Student: The target is the eukaryotic 40S ribosomal protein S12, part of the small ribosomal subunit. Its sequence is: MSGEEAVPVAETPAPAPAPGEPMDLMTALQIVLRKSLAHGGLVRGLHEGAKAVEKHAALLCVLAEDCNQPDYIKLVKALCNEHNVSLINVPSAKSLGEWAGLCKIDSEGKARKVVGCSCVVLKDFGEETEARHVVLEYVKSH

The starting binder, a two-helix minibinder, is: QLADSLEGLSREFRRDLIRHLKYFEERHERAVEALWRRLDRTDDDDDEEEVDEFNREFREDMNEFIDDFIERHRQ

Co-folded model of the target and the binder:
Amino acid sequence: MSGEEAVPVAETPAPAPAPGEPMDLMTALQIVLRKSLAHGGLVRGLHEGAKAVEKHAALLCVLAEDCNQPDYIKLVKALCNEHNVSLINVPSAKSLGEWAGLCKIDSEGKARKVVGCSCVVLKDFGEETEARHVVLEYVKSH
Amino acid sequence: QLADSLEGLSREFRRDLIRHLKYFEERHERAVEALWRRLDRTDDDDDEEEVDEFNREFREDMNEFIDDFIERHRQ
Repeated sequence: MSGEEAVPVAETPAPAPAPGEPMDLMTALQIVLRKSLAHGGLVRGLHEGAKAVEKHAALLCVLAEDCNQPDYIKLVKALCNEHNVSLINVPSAKSLGEWAGLCKIDSEGKARKVVGCSCVVLKDFGEETEARHVVLEYVKSH
Repeated sequence: QLADSLEGLSREFRRDLIRHLKYFEERHERAVEALWRRLDRTDDDDDEEEVDEFNREFREDMNEFIDDFIERHRQ
């Protein structure tokens, strides 16, 4: 039944996922968005985001999936597809709002009073990080 | 034009809808600043419930606008 045979093949660049992948995509995305924000490369909202996409300045679009408006989702996806902009979905507009800086930081360093955000567009990654490589590898393979 | 449509919405219609969303997004930005300014005076744990209600109300308003916009174009 388990006919798994480890065939010794000289071709070693198998695309098997490594158990030691440095970080998951959502953690990497959070870091990337915060670095882009600090560098002034993050655009919030669909109107300004669409302008960046149409000018070919967008490197990545991030869309929150907990929107109760399926036509908004279709609109963002159509825009990105038309202009060949990579799109990453996240589950929560509140999380995206926090990562995009729509919050206040309290005396303990914790994010408070978080305003939700459904869509952001990244124009510049800012500081090079391991997280940047994780995100770029994901969008390249997907 | 129809060949560029995604699921029944023309490219021109999508662009027009995005342009009209500008108004809501600009108003939202101003409302957020006003909300935070008001809440900064209290620093109360109940502030989080008020922010959550603010988020829900804005989303509902924007979703209603989009529904109405699409409905008018269907007729």

Where does it sit?

Tutor: It covers a helical face including target Leu46, His47, Tyr72 and Leu75, the loop around Gln69, and the stretch from Lys113 to Gly116. All structures and binding effects here are model predictions, so experiments might show otherwise.

Student: Edits always name binder residues. What about glutamate 25 to leucine, in helix 1, and aspartate 47 to glutamate, in helix 2? Glu25 hydrogen-bonds to the target backbone at Leu46 and His47, and Asp47 touches target Lys113.

Tutor: Predicted binding is greatly reduced, with no reliable placement of the binder. Leucine's side chain cannot hydrogen-bond, a plausible cause, though the edits aren't separated.

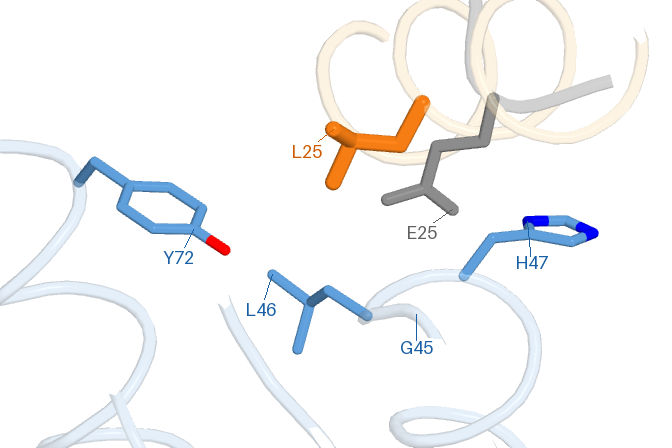
Glutamate 25 to leucine near target Gly45, Leu46 and His47, with the old side chain gray, the new orange and target residues blue. Only one of the repeated predictions is pictured each time, with dashes for its possible hydrogen bonds; only those that persist from model to model count as bonds in the text.

Student: And histidine 28 to methionine with isoleucine 70 to asparagine? His28 grazes target Val115 and Gly116, while Ile70 rests against Asp71.

Tutor: This mutant ranks worse. Met28 finds no lasting partner, and Asn70 hydrogen-bonds to Asp71, perhaps a poor trade for nonpolar packing.

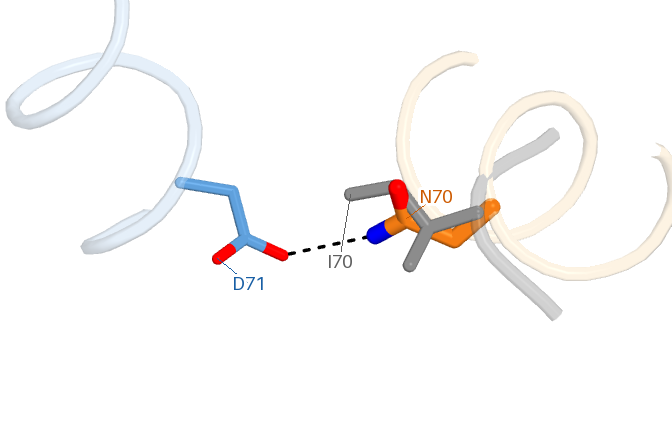
Isoleucine 70 to asparagine beside target Asp71.

Student: What of histidine 28 to lysine, plus asparagine 63 to alanine? Asn63 touches target Gln69 and hydrogen-bonds to it through its own backbone.

Tutor: Predicted binding is improved, making this the best design so far, and both edits carry forward. Ala63 still touches Gln69, while Lys28 hydrogen-bonds to the backbone of target Gly116. Lysine's long reach may help.

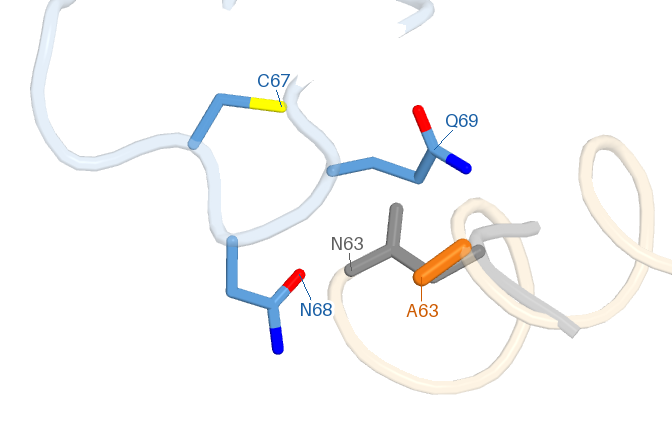
Asparagine 63 to alanine by target Cys67, Asn68 and Gln69.

Student: In helix 1, consider arginine 11 to phenylalanine, arginine 15 to isoleucine, arginine 19 to lysine and leucine 21 to glutamine. Arg11 and Arg15 form salt bridges with target Glu82 and Glu54. Arg19 brushes His47, and Leu21 brushes Leu46, Tyr72 and Leu75.

Tutor: Together they are predicted to destabilize the complex. Gln21 meets Leu46 and Lys19 changes little, but Phe11 and Ile15 disengage. Losing both charge pairs may be the cost.

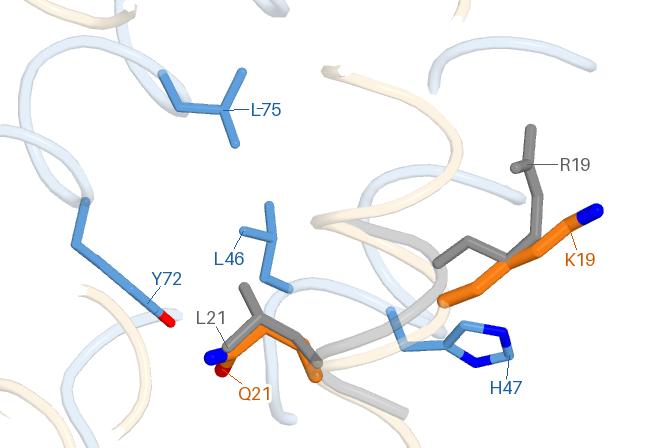
Leucine 21 to glutamine and arginine 19 to lysine near target Leu46, His47, Tyr72 and Leu75.

Student: How about leucine 17 to tyrosine, arginine 19 to proline, glutamate 25 to methionine and glutamate 48 to glutamine? Leu17 contacts target Leu75, Arg19 skims His47, and both glutamates bond to target backbone, Glu48 at Lys113.

Tutor: The mutant ranks far worse, and its placement is uncertain. Glu25's hydrogen-bonding group is gone again, and proline tends to break helices, so either could be responsible.

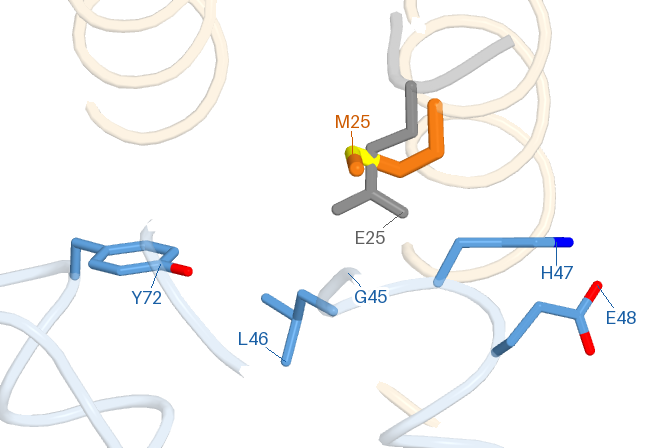
Glutamate 25 to methionine near target Gly45, Leu46 and His47.

Student: Take arginine 11 to lysine, aspartate 52 to tryptophan, isoleucine 66 to valine and isoleucine 70 to alanine. Arg11 pairs with target Glu82 and Asp52 with Lys94. Ile66 lies against Gln69 and Tyr72, and Ile70 against Asp71.

Tutor: Predicted binding is reduced. Both salt bridges vanish, Val66 keeps only Gln69, and Ala70 hardly reaches Asp71. Thinner packing probably adds to the loss.

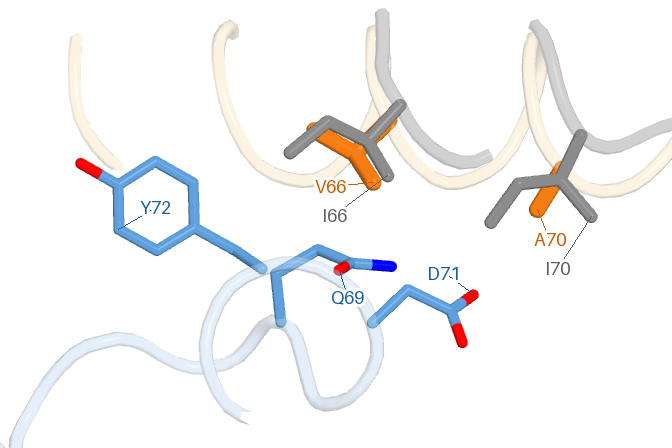
Isoleucine 66 to valine and isoleucine 70 to alanine by target Gln69, Asp71 and Tyr72.

Student: What about leucine 39 to tryptophan and alanine 63 to valine? They currently touch target Lys113 and Gln69, respectively.

Tutor: That ranks worse. Both contacts persist and Val63 adds Asn68, but binder Trp36 and Asp40 lose Lys113. The extra bulk may disturb neighbors, and valine suits helices less than alanine.

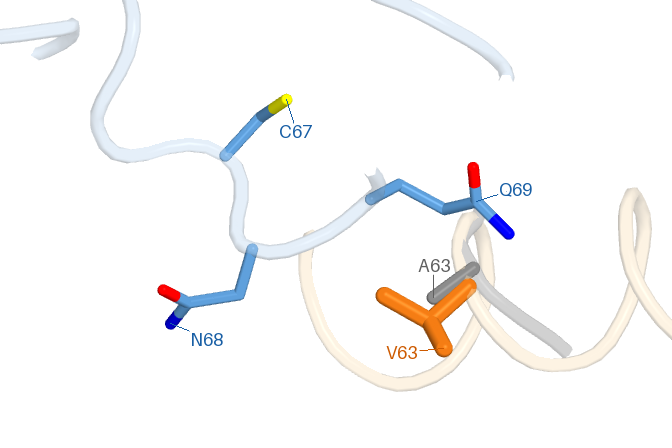
Alanine 63 to valine beside target Cys67, Asn68 and Gln69.

Student: And lysine 22 to arginine, with alanine 63 to asparagine? Lys22 leans on target His47, and Ala63 on Gln69.

Tutor: Predicted binding is essentially unchanged, so neither is kept. Arg22 stays on His47, and Asn63 hydrogen-bonds to Gln69 and the Cys67 backbone. Since restoring asparagine seems harmless, Lys28 may explain the earlier gain.

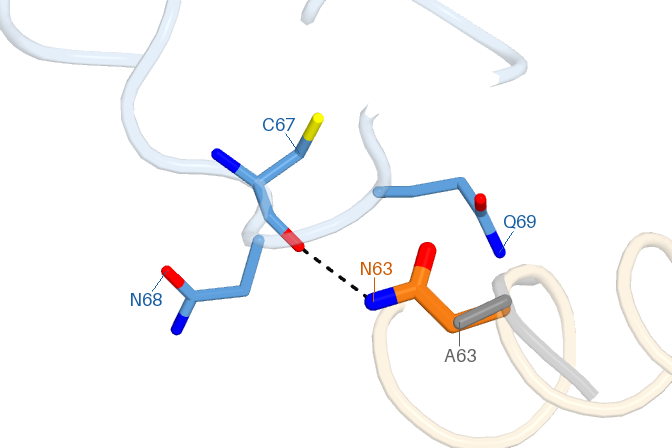
Alanine 63 to asparagine beside target Cys67, Asn68 and Gln69.

Student: Consider serine 5 to asparagine, arginine 11 to glycine, asparagine 55 to isoleucine and isoleucine 66 to threonine. Ser5 grazes target Asp71, Arg11 pairs with Glu82, Asn55 bonds to the Val114 and Gly116 backbone, and Ile66 contacts Gln69 and Tyr72.

Tutor: These are predicted to destabilize the complex severely, leaving no trustworthy arrangement. Isoleucine cannot replace Asn55's hydrogen bonds, and glycine loosens helices, but the blame can't be apportioned.

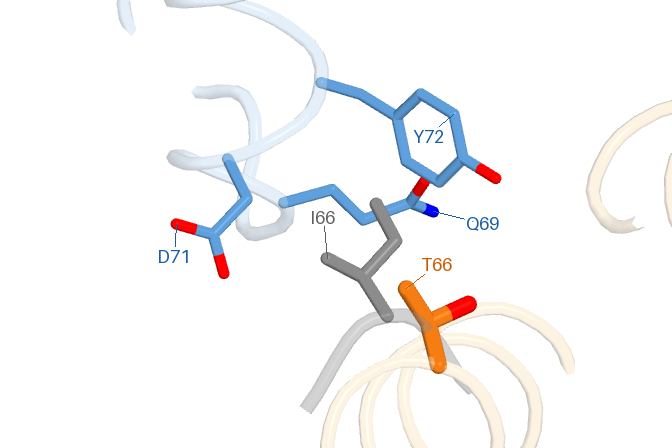
Isoleucine 66 to threonine near target Gln69, Asp71 and Tyr72.

Student: What happens with leucine 6 to glutamine, aspartate 47 to asparagine, arginine 59 to phenylalanine and alanine 63 to leucine? Leu6, in the N-terminal loop, touches target Asp71 and Leu75. Asp47 pairs with Lys113, Arg59 meets Asn68, and Ala63 meets Gln69.

Tutor: It ranks much worse. Phe59 moves to Cys67 and Leu63 adds Asn68, but Gln6 lets go and Asn47 loses the salt bridge. Those losses may outweigh the new packing.

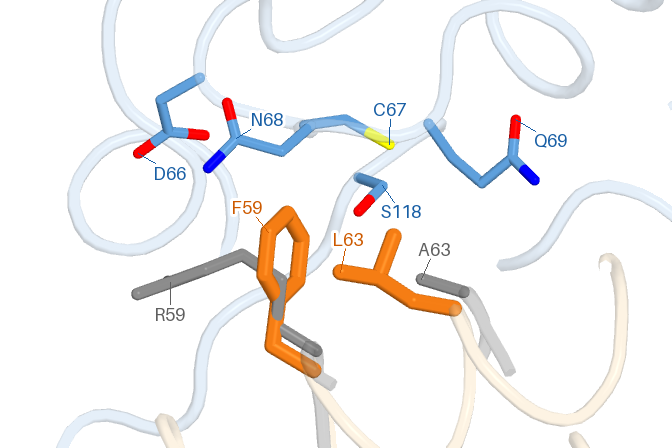
Arginine 59 to phenylalanine and alanine 63 to leucine along target Asp66 to Gln69.

Student: How about arginine 11 to methionine and methionine 62 to leucine? Arg11 pairs with target Glu82, and Met62 sits against Tyr72.

Tutor: The ranking is about the same, and neither is adopted. Leu62 keeps Tyr72, while Met11 scarcely reaches Glu82. That salt bridge appears dispensable, so other edits may explain the earlier losses involving position 11.

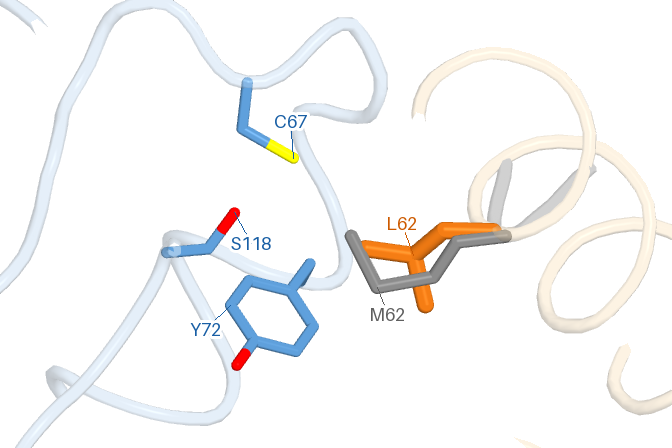
Methionine 62 to leucine near target Cys67, Tyr72 and Ser118.

Student: And isoleucine 18 to alanine with arginine 19 to phenylalanine? Ile18 nestles against target Leu46, Ala50 and Leu75, while Arg19 skims His47.

Tutor: Predicted binding is reduced. Phe19 has no stable contact, and Ala18 makes only a backbone hydrogen bond to His47. Alanine is probably too small to cover that hydrophobic patch.

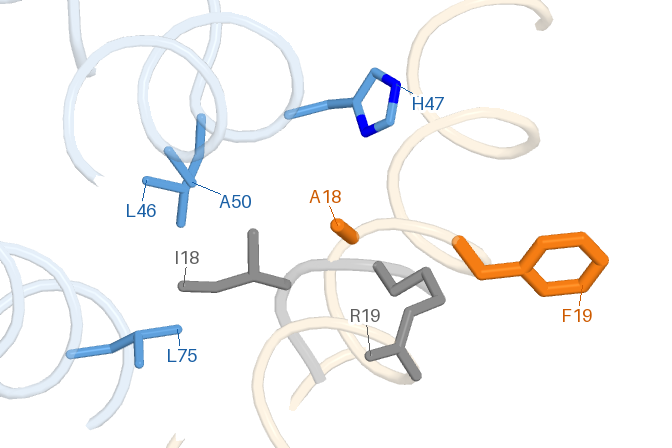
Isoleucine 18 to alanine and arginine 19 to phenylalanine by target Leu46, His47, Ala50 and Leu75.

Student: What of alanine 63 to glutamine and isoleucine 66 to leucine? Both touch target Gln69, and Ile66 also touches Tyr72.

Tutor: The pair ranks worse. Gln63 bonds to the Asn68 backbone and Leu66 retains Tyr72, but neither rests on Gln69 now. Isoleucine's shape may be what spans both residues.

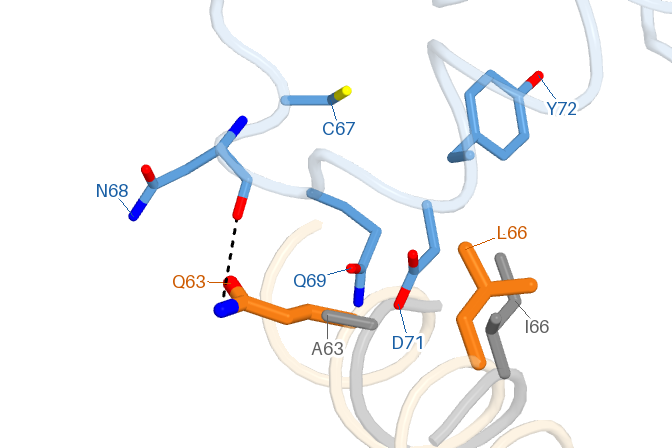
Isoleucine 66 to leucine and alanine 63 to glutamine near target Asn68, Gln69 and Tyr72.

Student: Take isoleucine 18 to phenylalanine, leucine 39 to tyrosine, valine 51 to glutamate and isoleucine 70 to serine. Ile18 covers the target's Leu46 patch, Leu39 and Val51 touch Lys113, and Ile70 touches Asp71.

Tutor: Predicted binding is sharply reduced, and the binder shifts position. Glu51 gains a salt bridge to Lys94 and backbone bonds to Lys113 and Val114, while Tyr39 adds Lys104 and Arg112. However, Phe18 retains only Ala50, and Ser70 hardly meets Asp71. The gains apparently cannot offset the lost fit.

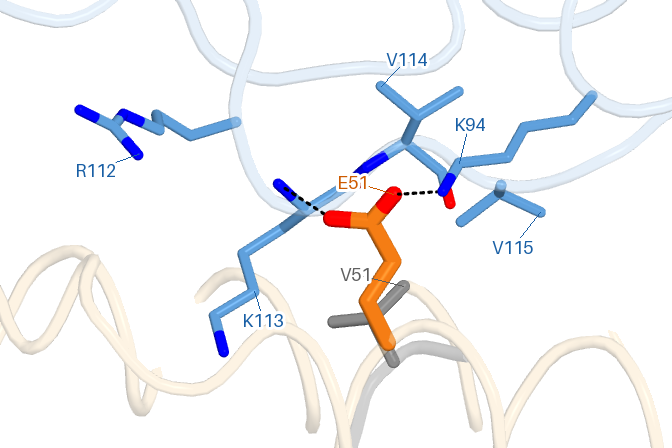
Valine 51 to glutamate near target Lys94, Lys113 and Val114.

Student: Consider leucine 6 to threonine, arginine 14 to glutamine, leucine 17 to tyrosine and glutamate 60 to arginine. The first three touch target Leu75, with Leu6 also on Asp71 and Arg14 on Ala78. Glu60 grazes Asn68.

Tutor: This mutant ranks far worse. Gln14 and Tyr17 stay on Leu75, but Thr6 and Arg60 disengage, and binder Ile18 loses both target leucines. Tyrosine may crowd it out, although nothing isolates that edit.

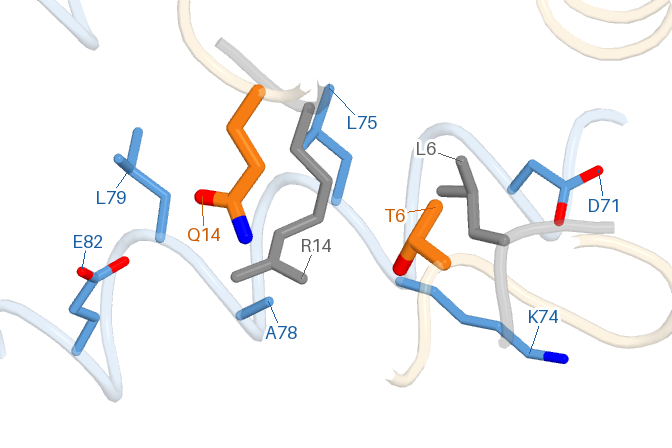
Arginine 14 to glutamine and leucine 6 to threonine near target Asp71, Leu75 and Ala78.

Student: How about leucine 39 to phenylalanine, aspartate 47 to methionine, glutamate 60 to serine and aspartate 67 to glutamate? Leu39 touches target Lys113 and Asp47 pairs with it. Glu60 grazes Asn68, and Asp67 hydrogen-bonds to Gln69, close to the like-charged Asp71.

Tutor: They are predicted to destabilize the complex. Phe39 keeps Lys113, but Met47 and Ser60 lack steady partners, and Glu67 only brushes Gln69. The missing salt bridge and hydrogen bond are likely contributors.

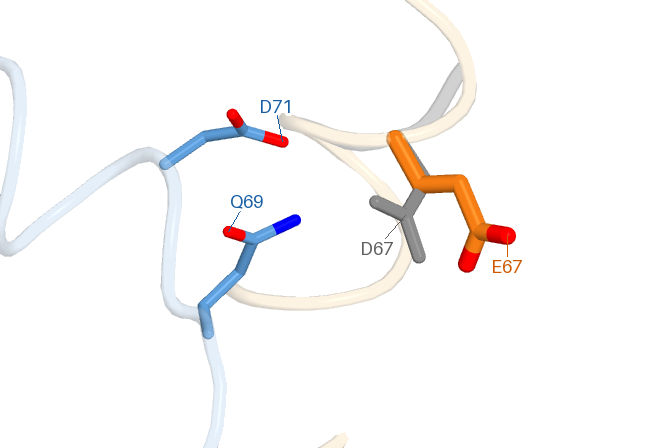
Aspartate 67 to glutamate near target Gln69 and Asp71.

Student: What about arginine 14 to glutamine, lysine 22 to arginine, valine 32 to threonine and tryptophan 36 to phenylalanine? Arg14 touches target Leu75 and Ala78, Lys22 touches His47, and Val32 touches Val115. Trp36 lies across Leu102, Cys103, Lys104 and Val115, and bonds to the Lys113 backbone.

Tutor: Predicted binding is improved, so all four enter the best design so far. Gln14 keeps Leu75, Arg22 and Thr32 keep their partners, and Phe36 gives up only Lys113. Binder Asp40 switches from Lys113 to Lys104, while Asp4 and Arg15 gain salt bridges to target Lys74 and Glu82. That rearrangement may help, but no single edit can be credited.

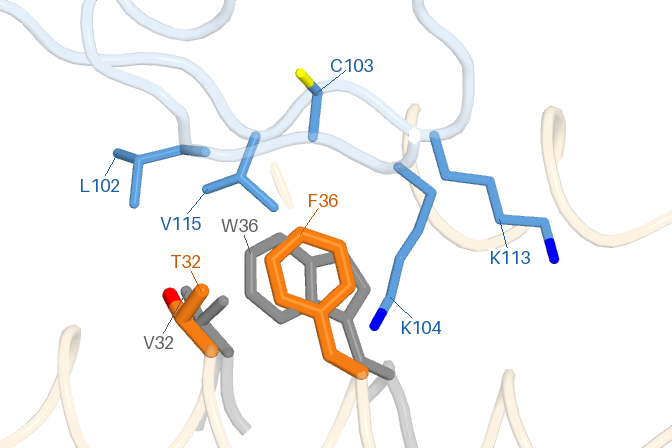
Tryptophan 36 to phenylalanine and valine 32 to threonine by target Leu102, Cys103, Lys104, Lys113 and Val115.

Student: And arginine 22 to glutamate with lysine 28 to arginine? Arg22 rests on target His47, and Lys28 bonds to the Gly116 backbone.

Tutor: The mutant ranks worse. Both contacts survive, and although binder Arg59 leaves Asn68, the contacts offer no clear explanation.

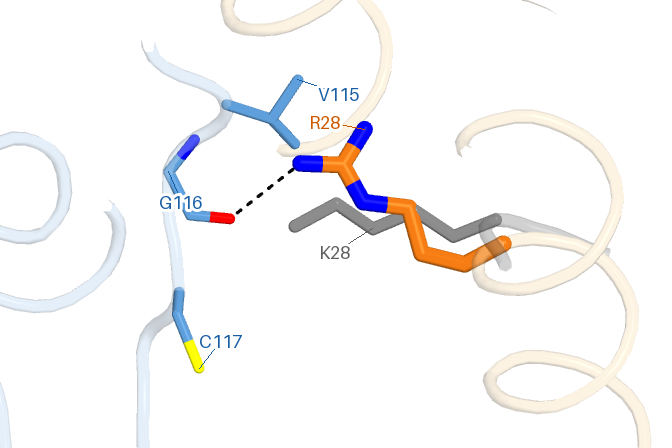
Lysine 28 to arginine near target Val115, Gly116 and Cys117.

Student: What of serine 5 to arginine and leucine 6 to valine? Ser5 grazes target Asp71, while Leu6 touches Asp71, Lys74 and Leu75.

Tutor: Predicted binding is about unchanged, so neither is kept. Arg5 forms a salt bridge with Asp71, and binder Glu7 replaces Asp4 at Lys74. Val6 preserves leucine's contacts, suggesting that either nonpolar side chain serves.

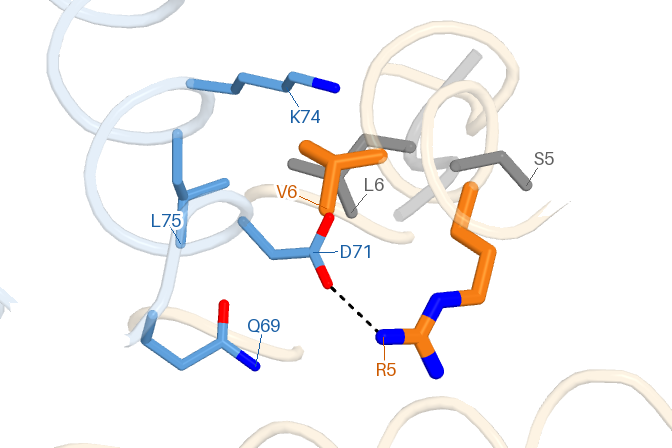
Leucine 6 to valine and serine 5 to arginine near target Asp71, Lys74 and Leu75.

Student: Which design is best overall?

Tutor: The one carrying Gln14, Arg22, Lys28, Thr32, Phe36 and Ala63. It ranks better than the start, with a confidently predicted interface: QLADSLEGLSREFQRDLIRHLRYFEERKERATEALFRRLDRTDDDDDEEEVDEFNREFREDMAEFIDDFIERHRQ

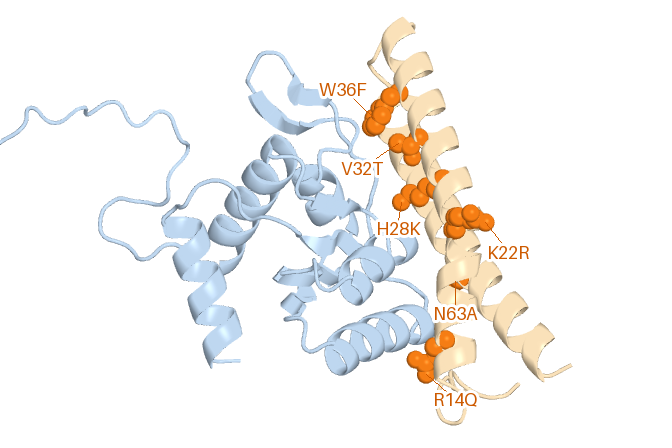
The final complex, with the target pale blue, the binder pale orange and side chains differing from the start as orange spheres.

Student: What does this target want from a binder?

Tutor: The predictions favor medium-sized nonpolar side chains at binder positions 6, 17 and 18, around target Leu75 and Leu46, and at 62, 66 and 70, along Gln69, Asp71 and Tyr72. Phenylalanine suits position 36, against Leu102 and Val115. They also favor Glu25, Lys28 and Asn55 for hydrogen bonds to target backbone, acids at 40, 47 and 52 facing target lysines, and alanine or asparagine at 63.

Since edits came in groups, these are inferences. The predictions argue against removing those backbone bonds, reshaping Ile18 or Ile66, making position 6 polar, or putting aromatics at 17 or 39. Extra contacts alone do not ensure better predicted binding.